Substitutions in a minibinder against an IS200/IS605 family transposase

The target was an IS200/IS605 family transposase from Bacteroidota.

Target sequence: MANPYKKVYLHIVFAVKHRQALLGKDWRDKVFAYIAGILNKRGHYSLAVNGYNDHVHIFFDYSCKELISDLVREIKKASNQYIVENIFTKNKFEWHNGYAVFSVGYRDKEIF

Starting binder sequence: DSSIFRRYLKLFFKAAQAFKQSGKSGKKTAKIGGVKVEIVNDDEDDPDDFKEFLSPVARSLLALLQ

The two are predicted to dock like this:
């Protein structure tokens, strides 16, 4: 269970897999907004979601109520479905399977 | 602040180097000061996919320094 007295800010980065199906300038902001919505719906607080044509940066106040791996999996699944359902690109859209997460201050019970 | 993103870049490459040396899926972490990074490879079926993931992430972190 999350410690209610901790603030945990996370920065997640992941990337588009195929150069043929990059994030188009005219729709990538919709994808970023959709990702922010996923975070908020799952009890986190989205601070910023941005990126470019081949990656996304996600900054948020992490609620500590679910595994980060489960959250990233859901974000990738739901945003991929959103892109496909809206036919934003003709080519197969996929995210790369990896991600990086950066934290400042806290998951660590030890003193900084 | 550009100093935190410079630390992100250093941490990212440190953790990424561990993956390149091991060639295994999983998690690698690194920590400098109050900042920690985890790099996760969720898929063992396509190891080249993971290696190709590292490059755009590195470029995106470099862009944040500007």
């Amino acid at each position: 269970m999350a410690n209610p007295y901790k603030k945990v800010y996370l920065h997640i980065v992941f990337a588009v897999k195929h150069r043929q199906a990059l994030l188009g300038k005219d729709w990538r902001d919709k994808v970023f907004a959709y990702i922010a919505g996923i975070l908020n719906k799952r009890g986190h607080y989205s601070l910023a979601v941005n990126g470019y044509n081949d990656h996304v940066h996600i900054f948020f106040d992490y609620s500590c109520k679910e595994l980060i791996s489960d959250l990233v999996r859901e974000i990738k699944k739901a945003s991929n479905q959103y892109i496909v359902e809206n036919i934003f690109t003709k080519n197969k859209f996929e995210w790369h399977n990896g991600y990086a997460v950066f934290s400042v201050g806290y998951r660590d019970k030890e003193i900084f | 602040d550009s100093s935190i993103f410079r630390r992100y870049l250093k941490l990212f490459f440190k953790a990424a180097q561990a993956f390149k040396q091991s060639g295994k899926s999983g998690k690698k972490t690194a920590k400098i000061g109050g900042v920690k990074v985890e790099i996760v490879n969720d898929d063992e079926d396509d190891p080249d996919d993971f290696k190709e993931f590292l490059s755009p992430v590195a470029r995106s972190l470099l862009a944040l320094l500007q």

However plausible, the structures and binding effects described here were computed, not measured.

Design 1. Changing the binder's aspartate 42 to histidine and aspartate 43 to proline gave a predicted loss against the starting design. These loop aspartates had rested against target Tyr99 and Asn97, respectively. The variant could not be placed reliably, so its contacts were unknown, though proline may have restricted the loop's shape.

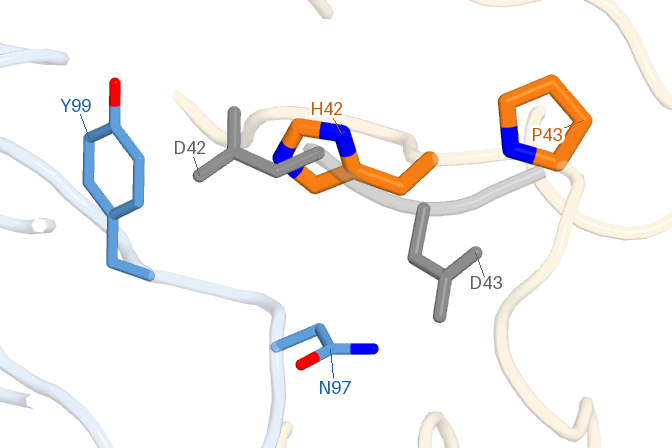
Aspartate 42 to histidine and aspartate 43 to proline near target Asn97 and Tyr99, with old side chains gray, new ones orange and target residues blue. In every panel, a dashed line is a polar contact in that particular model; the text goes by what most predictions agree on, which may be fewer bonds.

Design 2. With lysine 31 to leucine and leucine 64 to valine, the binder underperformed the start in silico. Lys31 had made no lasting target contact, whereas Leu64, in the second helix, had met target His57. The shorter valine might not have reached it, but no dependable pose emerged to show this.

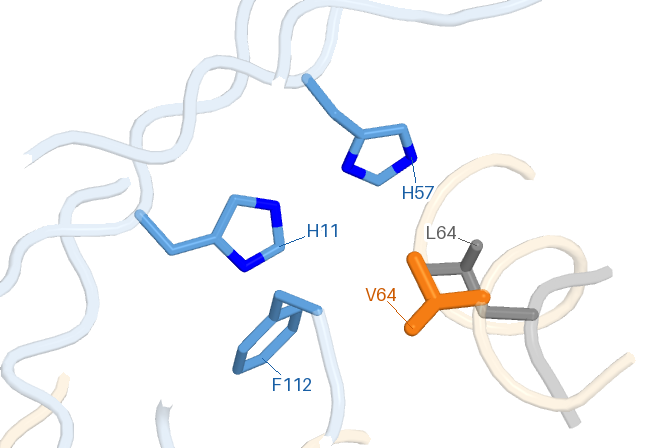
Leucine 64 to valine near target His11, His57 and Phe112.

Design 3. Phenylalanine 12 to tyrosine, lysine 36 to arginine and phenylalanine 53 to leucine made binding less likely, by the model. Binder Phe12 had touched target Ala100, Lys36 had paired its backbone with target Ser103, and Phe53 had lain against target His96, Gly98 and Tyr99. With three contact sites altered and the new pose uncertain, no single cause stood out.

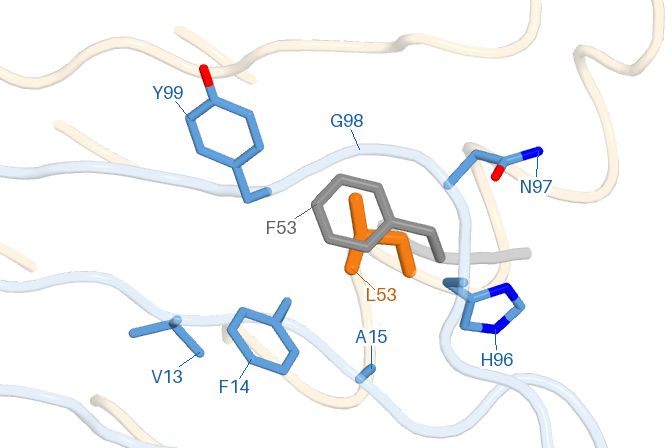
Phenylalanine 53 to leucine near target Ala15, His96, Gly98 and Tyr99.

Design 4. Isoleucine 39 to glycine and glutamate 52 to isoleucine brought a predicted loss, leaving the start as the current lead. Ile39 had only grazed target Tyr99 and Ala100, as Glu52 had target His96. The variant's placement was unreliable, but flexible glycine may have loosened the binder's second strand, which paired with the target.

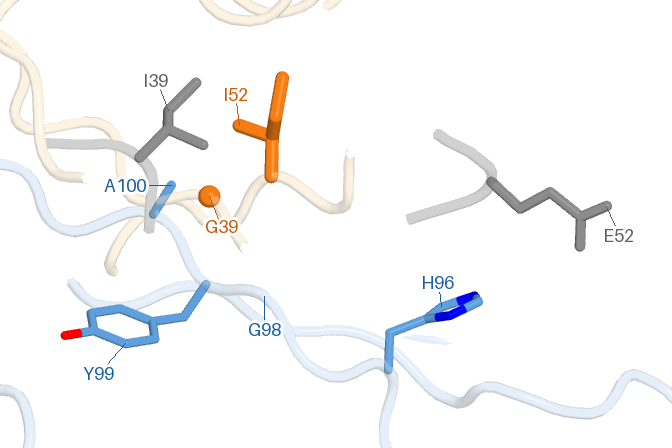
Isoleucine 39 to glycine and glutamate 52 to isoleucine, overlaid on the earlier pose near target His96, Gly98, Tyr99 and Ala100.

Design 5. Tyrosine 8 to asparagine and proline 56 to threonine produced a large predicted gain. In the first helix, Asn8 kept tyrosine's contact with target Phe102 but gave up His11. Thr56 kept target Ala15 and added Asp54, while binder Phe12 also reached target Phe102. Proline cannot donate a helical backbone hydrogen bond, so its removal may have steadied the second helix, although neither substitution was tested alone. Both were carried forward as the current lead.

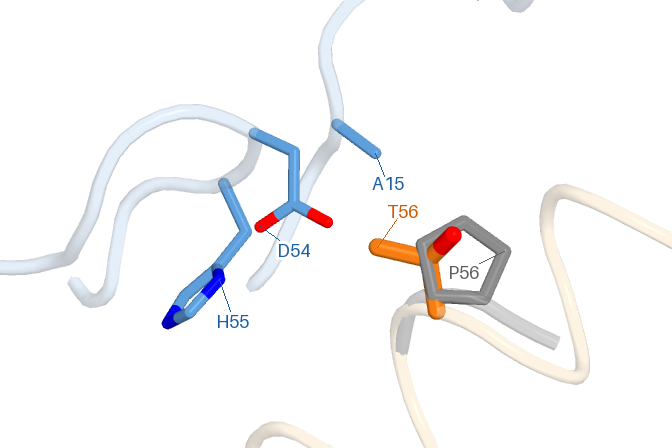
Proline 56 to threonine near target Ala15, Asp54 and His55.

Design 6. Lysine 36 to threonine, glutamate 52 to alanine and valine 57 to isoleucine together outperformed the current lead in silico. Thr36 preserved the hydrogen bonds to target Ser103, and Ala52 the contact with target His18. Ile57, one carbon larger than valine, reached target Phe14 as well as Val13. Binder Asp43 and Asp45 gained hydrogen bonds to target Asn97 and His96, respectively, while binder Asp49 lost its bond to that histidine. Fuller packing may have helped, as may threonine's preference for strands and alanine's for helices. All three were kept.

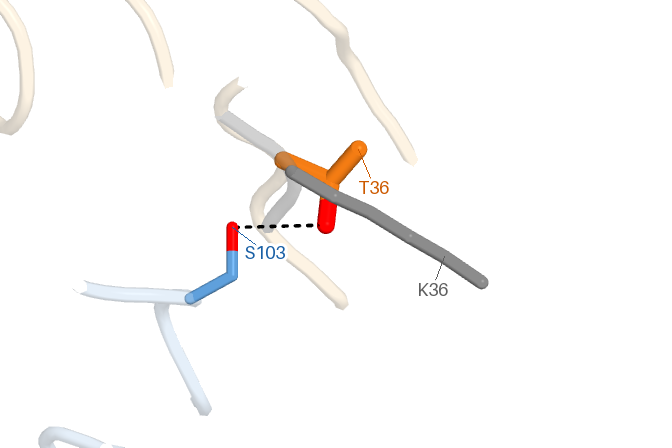
Lysine 36 to threonine beside target Ser103.

Design 7. Glutamate 38 to valine with phenylalanine 53 to asparagine led to a large predicted loss. Val38 retained the backbone bond to target Val101. Asn53 touched and hydrogen-bonded to target His96 but no longer covered Gly98 and Tyr99, suggesting that a small polar group was a poor replacement for the ring.

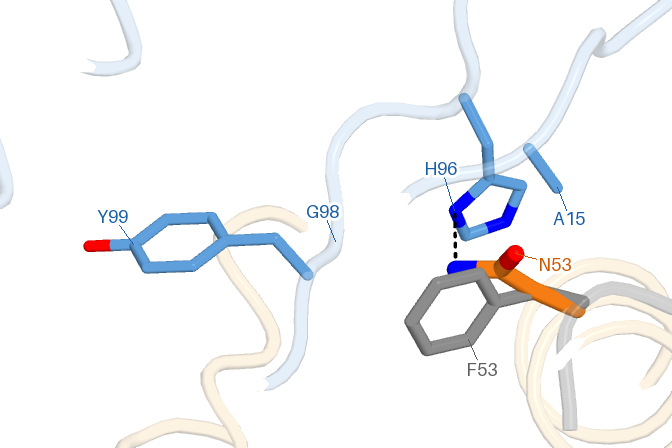
Phenylalanine 53 to asparagine near target His96, Gly98 and Tyr99.

Design 8. Combining valine 35 to leucine, glutamate 38 to valine and phenylalanine 53 to asparagine made binding far less likely, by the model. Leu35 reached target Phe102 and Val104, where valine had merely brushed Ser103, and Val38 met target Phe112. These additions apparently could not compensate as Asn53 again left target Gly98 and Tyr99 and the first helix lost target Asp108 and Ile111.

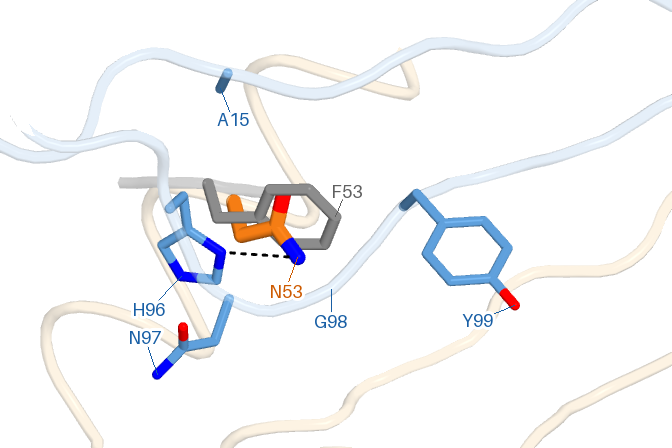
Phenylalanine 53 to asparagine beside target Ala15 and His96 through Tyr99.

Design 9. A binder carrying phenylalanine 12 to leucine, aspartate 42 to proline and phenylalanine 53 to tryptophan greatly underperformed in silico. Leu12 scarcely reached target Phe102, which phenylalanine had pressed against, and position 42 stayed marginal to target Asn97. Trp53 kept the old ring's partners and added a hydrogen bond to the backbone of target Gly98. Lost aromatic packing at 12 was one possible cause, alongside a stiffer loop or tryptophan's bulk.

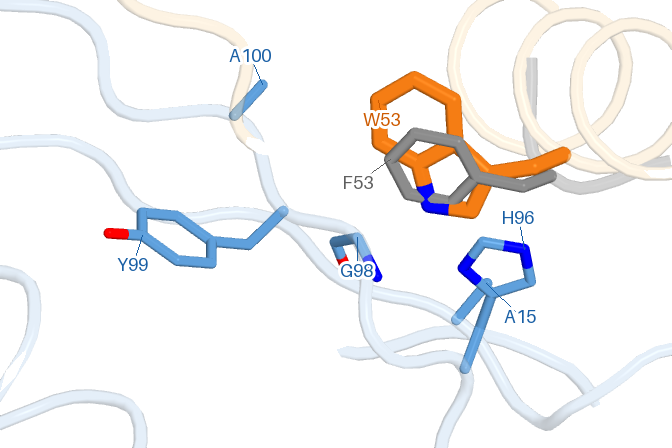
Phenylalanine 53 to tryptophan near target His96, Gly98, Tyr99 and Ala100.

Design 10. Asparagine 41 to proline and phenylalanine 53 to asparagine gave a large predicted loss. Loop position 41 only skimmed the target before and after. Asn53 stayed against target His96 and hydrogen-bonded to the backbone of Asn97 and Gly98, but polar bonds again seemed unable to replace the ring's broad contact.

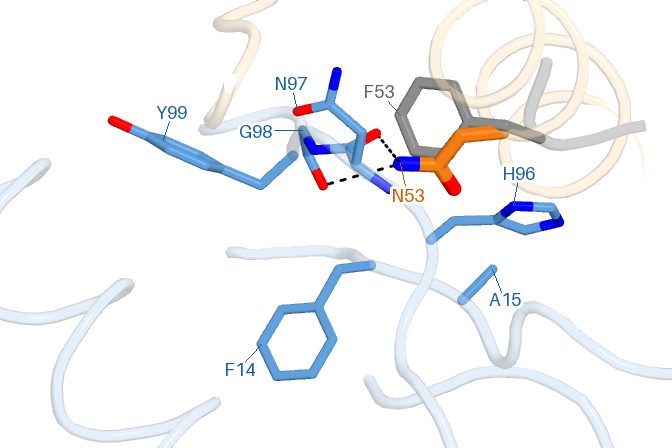
Phenylalanine 53 to asparagine near target Phe14, Ala15 and His96 through Tyr99.

Design 11. Glutamate 38 to valine and leucine 64 to methionine left the binder less likely to bind, by the model. Val38 kept its backbone bond to target Val101 and also leaned on that residue. Met64 reached target His11 and Phe59 in addition to His57. These richer contacts did not explain the result.

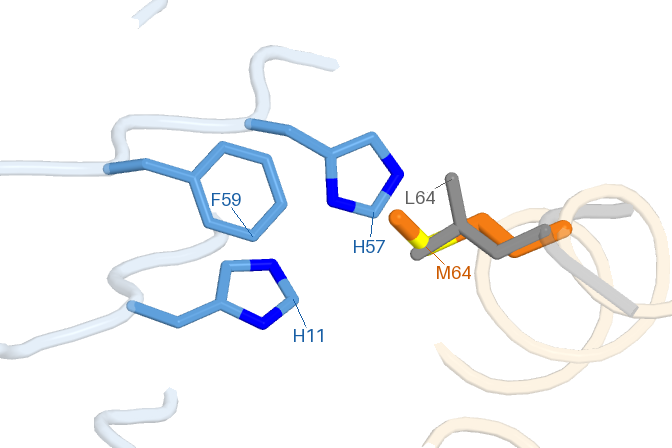
Leucine 64 to methionine near target His11, His57 and Phe59.

Design 12. Lysine 24 to arginine and leucine 62 to arginine yielded a predicted gain over design 6. Neither position, in a loop and the second helix respectively, held a lasting target contact before or after, so the interface offered no explanation. A charged side chain at 62 may simply have suited the binder's surface. This became the current lead.

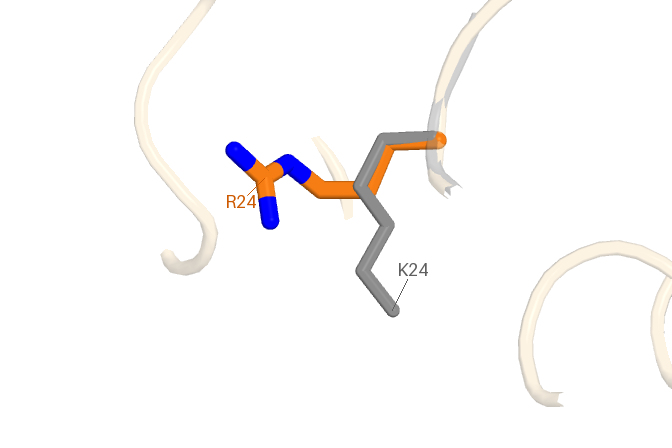
Lysine 24 to arginine, with no target residue close enough to draw.

Design 13. Glutamate 38 to valine and phenylalanine 53 to asparagine, repeated on this new background, underperformed sharply in silico. Val38 still paired with target Val101. Asn53 touched target His96 and bonded to the Asn97 backbone, but the packing against Gly98 and Tyr99 vanished. A new salt bridge from binder Asp42 to target Lys76 did not rescue the design.

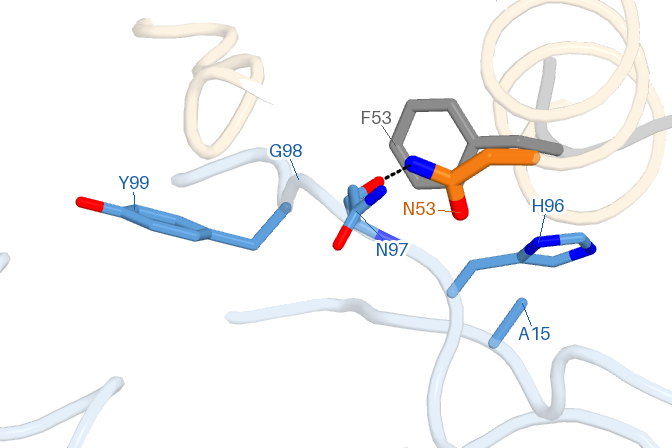
Phenylalanine 53 to asparagine near target His96, Asn97, Gly98 and Tyr99.

Design 14. Glutamate 38 to valine with asparagine 41 to proline caused a large predicted loss. The backbone bond to target Val101 survived, and position 41 remained peripheral. Elsewhere, binder Leu11 and Ala52 lost target Phe102 and His18, respectively, and Thr36 lost a hydrogen bond to target Ser103. The binder may have shifted even with its Phe53 intact.

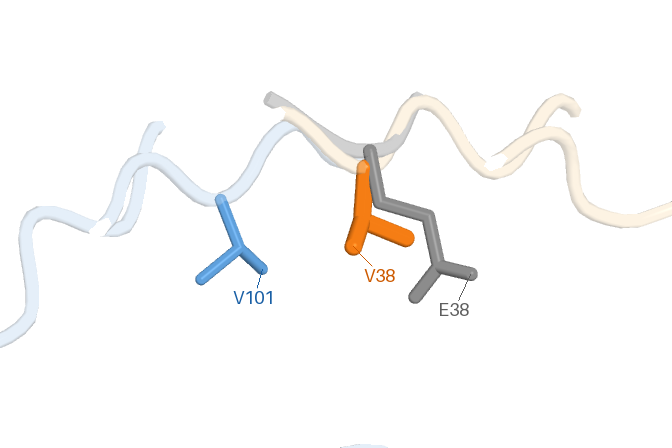
Glutamate 38 to valine beside target Val101.

Design 15. Glutamate 38 to valine and isoleucine 39 to leucine made binding much less likely, by the model. Val38 kept its bond to target Val101. Leu39 settled against target Ala100 while binder Phe12 lost that contact, hinting at competition for space. Binder Thr36 again lost a bond to target Ser103, and Ala52 left target His18.

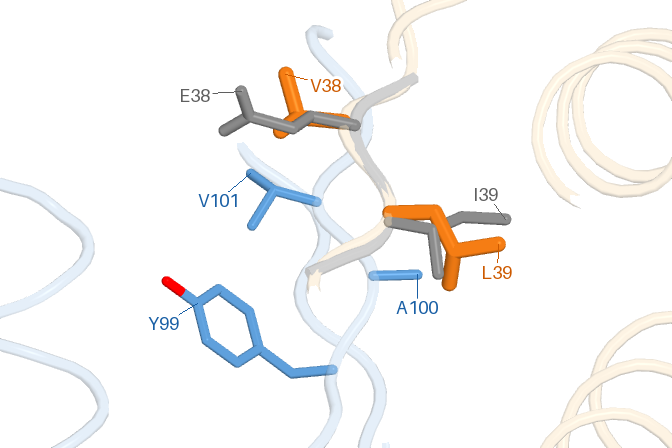
Glutamate 38 to valine and isoleucine 39 to leucine beside target Tyr99, Ala100 and Val101.

Design 16. Isoleucine 4 to alanine and phenylalanine 53 to glutamate resulted in a large predicted loss. Ile4 had rested on target Asp108 and Ile111, and Phe53 on target His96, Gly98 and Tyr99. No trustworthy pose remained, plausibly because one hydrophobic anchor was shortened and another replaced by a charge.

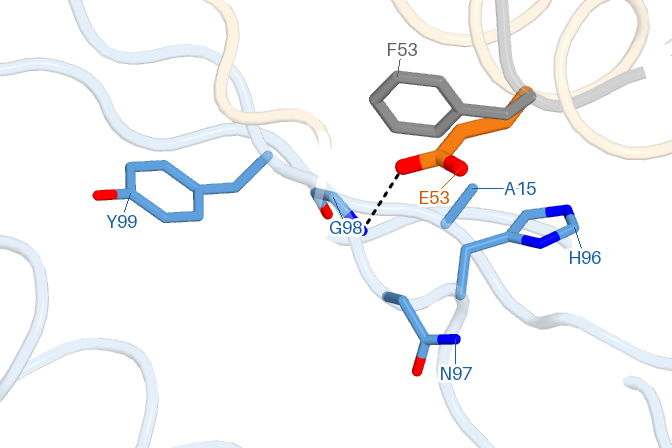
Phenylalanine 53 to glutamate near target His96, Gly98 and Tyr99.

Design 17. Alanine 18 to arginine and leucine 64 to methionine roughly tied with the current lead in silico. Position 18 had no stable target contact in either form, while Met64 again added target His11 and Phe59 to His57. Methionine thus appeared tolerable, which pointed toward Val38 as the liability in design 11 without proving it. Neither substitution was kept.

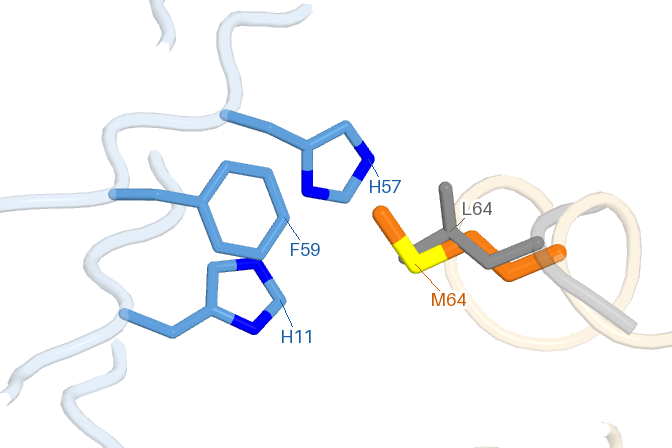
Leucine 64 to methionine beside target His11, His57 and Phe59.

The best overall was design 12, which also carried the substitutions from designs 5 and 6 and was far more likely to bind than the start, by the model.

Final binder sequence: DSSIFRRNLKLFFKAAQAFKQSGRSGKKTAKIGGVTVEIVNDDEDDPDDFKAFLSTIARSLRALLQ

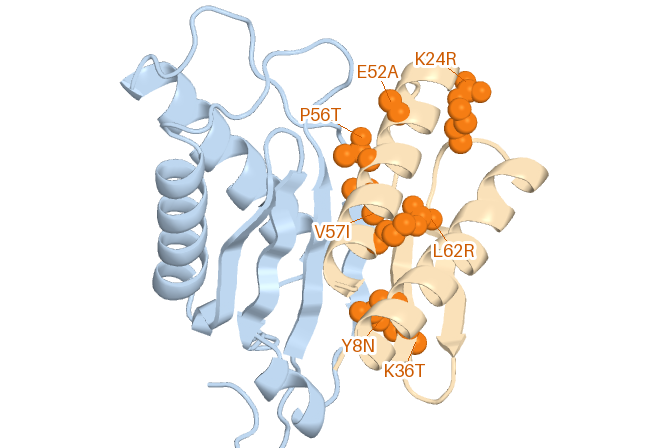
The final complex, with the target pale blue, the binder pale orange and side chains differing from the start as orange spheres.

The predictions favored a binder strand whose backbone at positions 36, 38 and 40 paired with target Ser103, Val101 and Tyr99. Around it, hydrophobic binder residues Leu11, Phe12, Val37 and Leu61 gathered on target Phe102, Ile4 met target Ile111, and Phe53 covered target His96, Gly98 and Tyr99. The favored second helix offered threonine at 56 to target Ala15 and Asp54, isoleucine at 57 to target Val13 and Phe14, and a long nonpolar side chain at 64 to target His57. Binder Arg7, Asp49 and Arg59 supplied opposite charges for target Asp108, Lys17 and Asp54.

The predictions disfavored every design that replaced the binder's Phe53, put valine in place of its Glu38, or introduced proline at its positions 41 to 43, although each such change came with others. On the whole, they favored preserving the aromatic packing and the paired strand over merely adding contacts.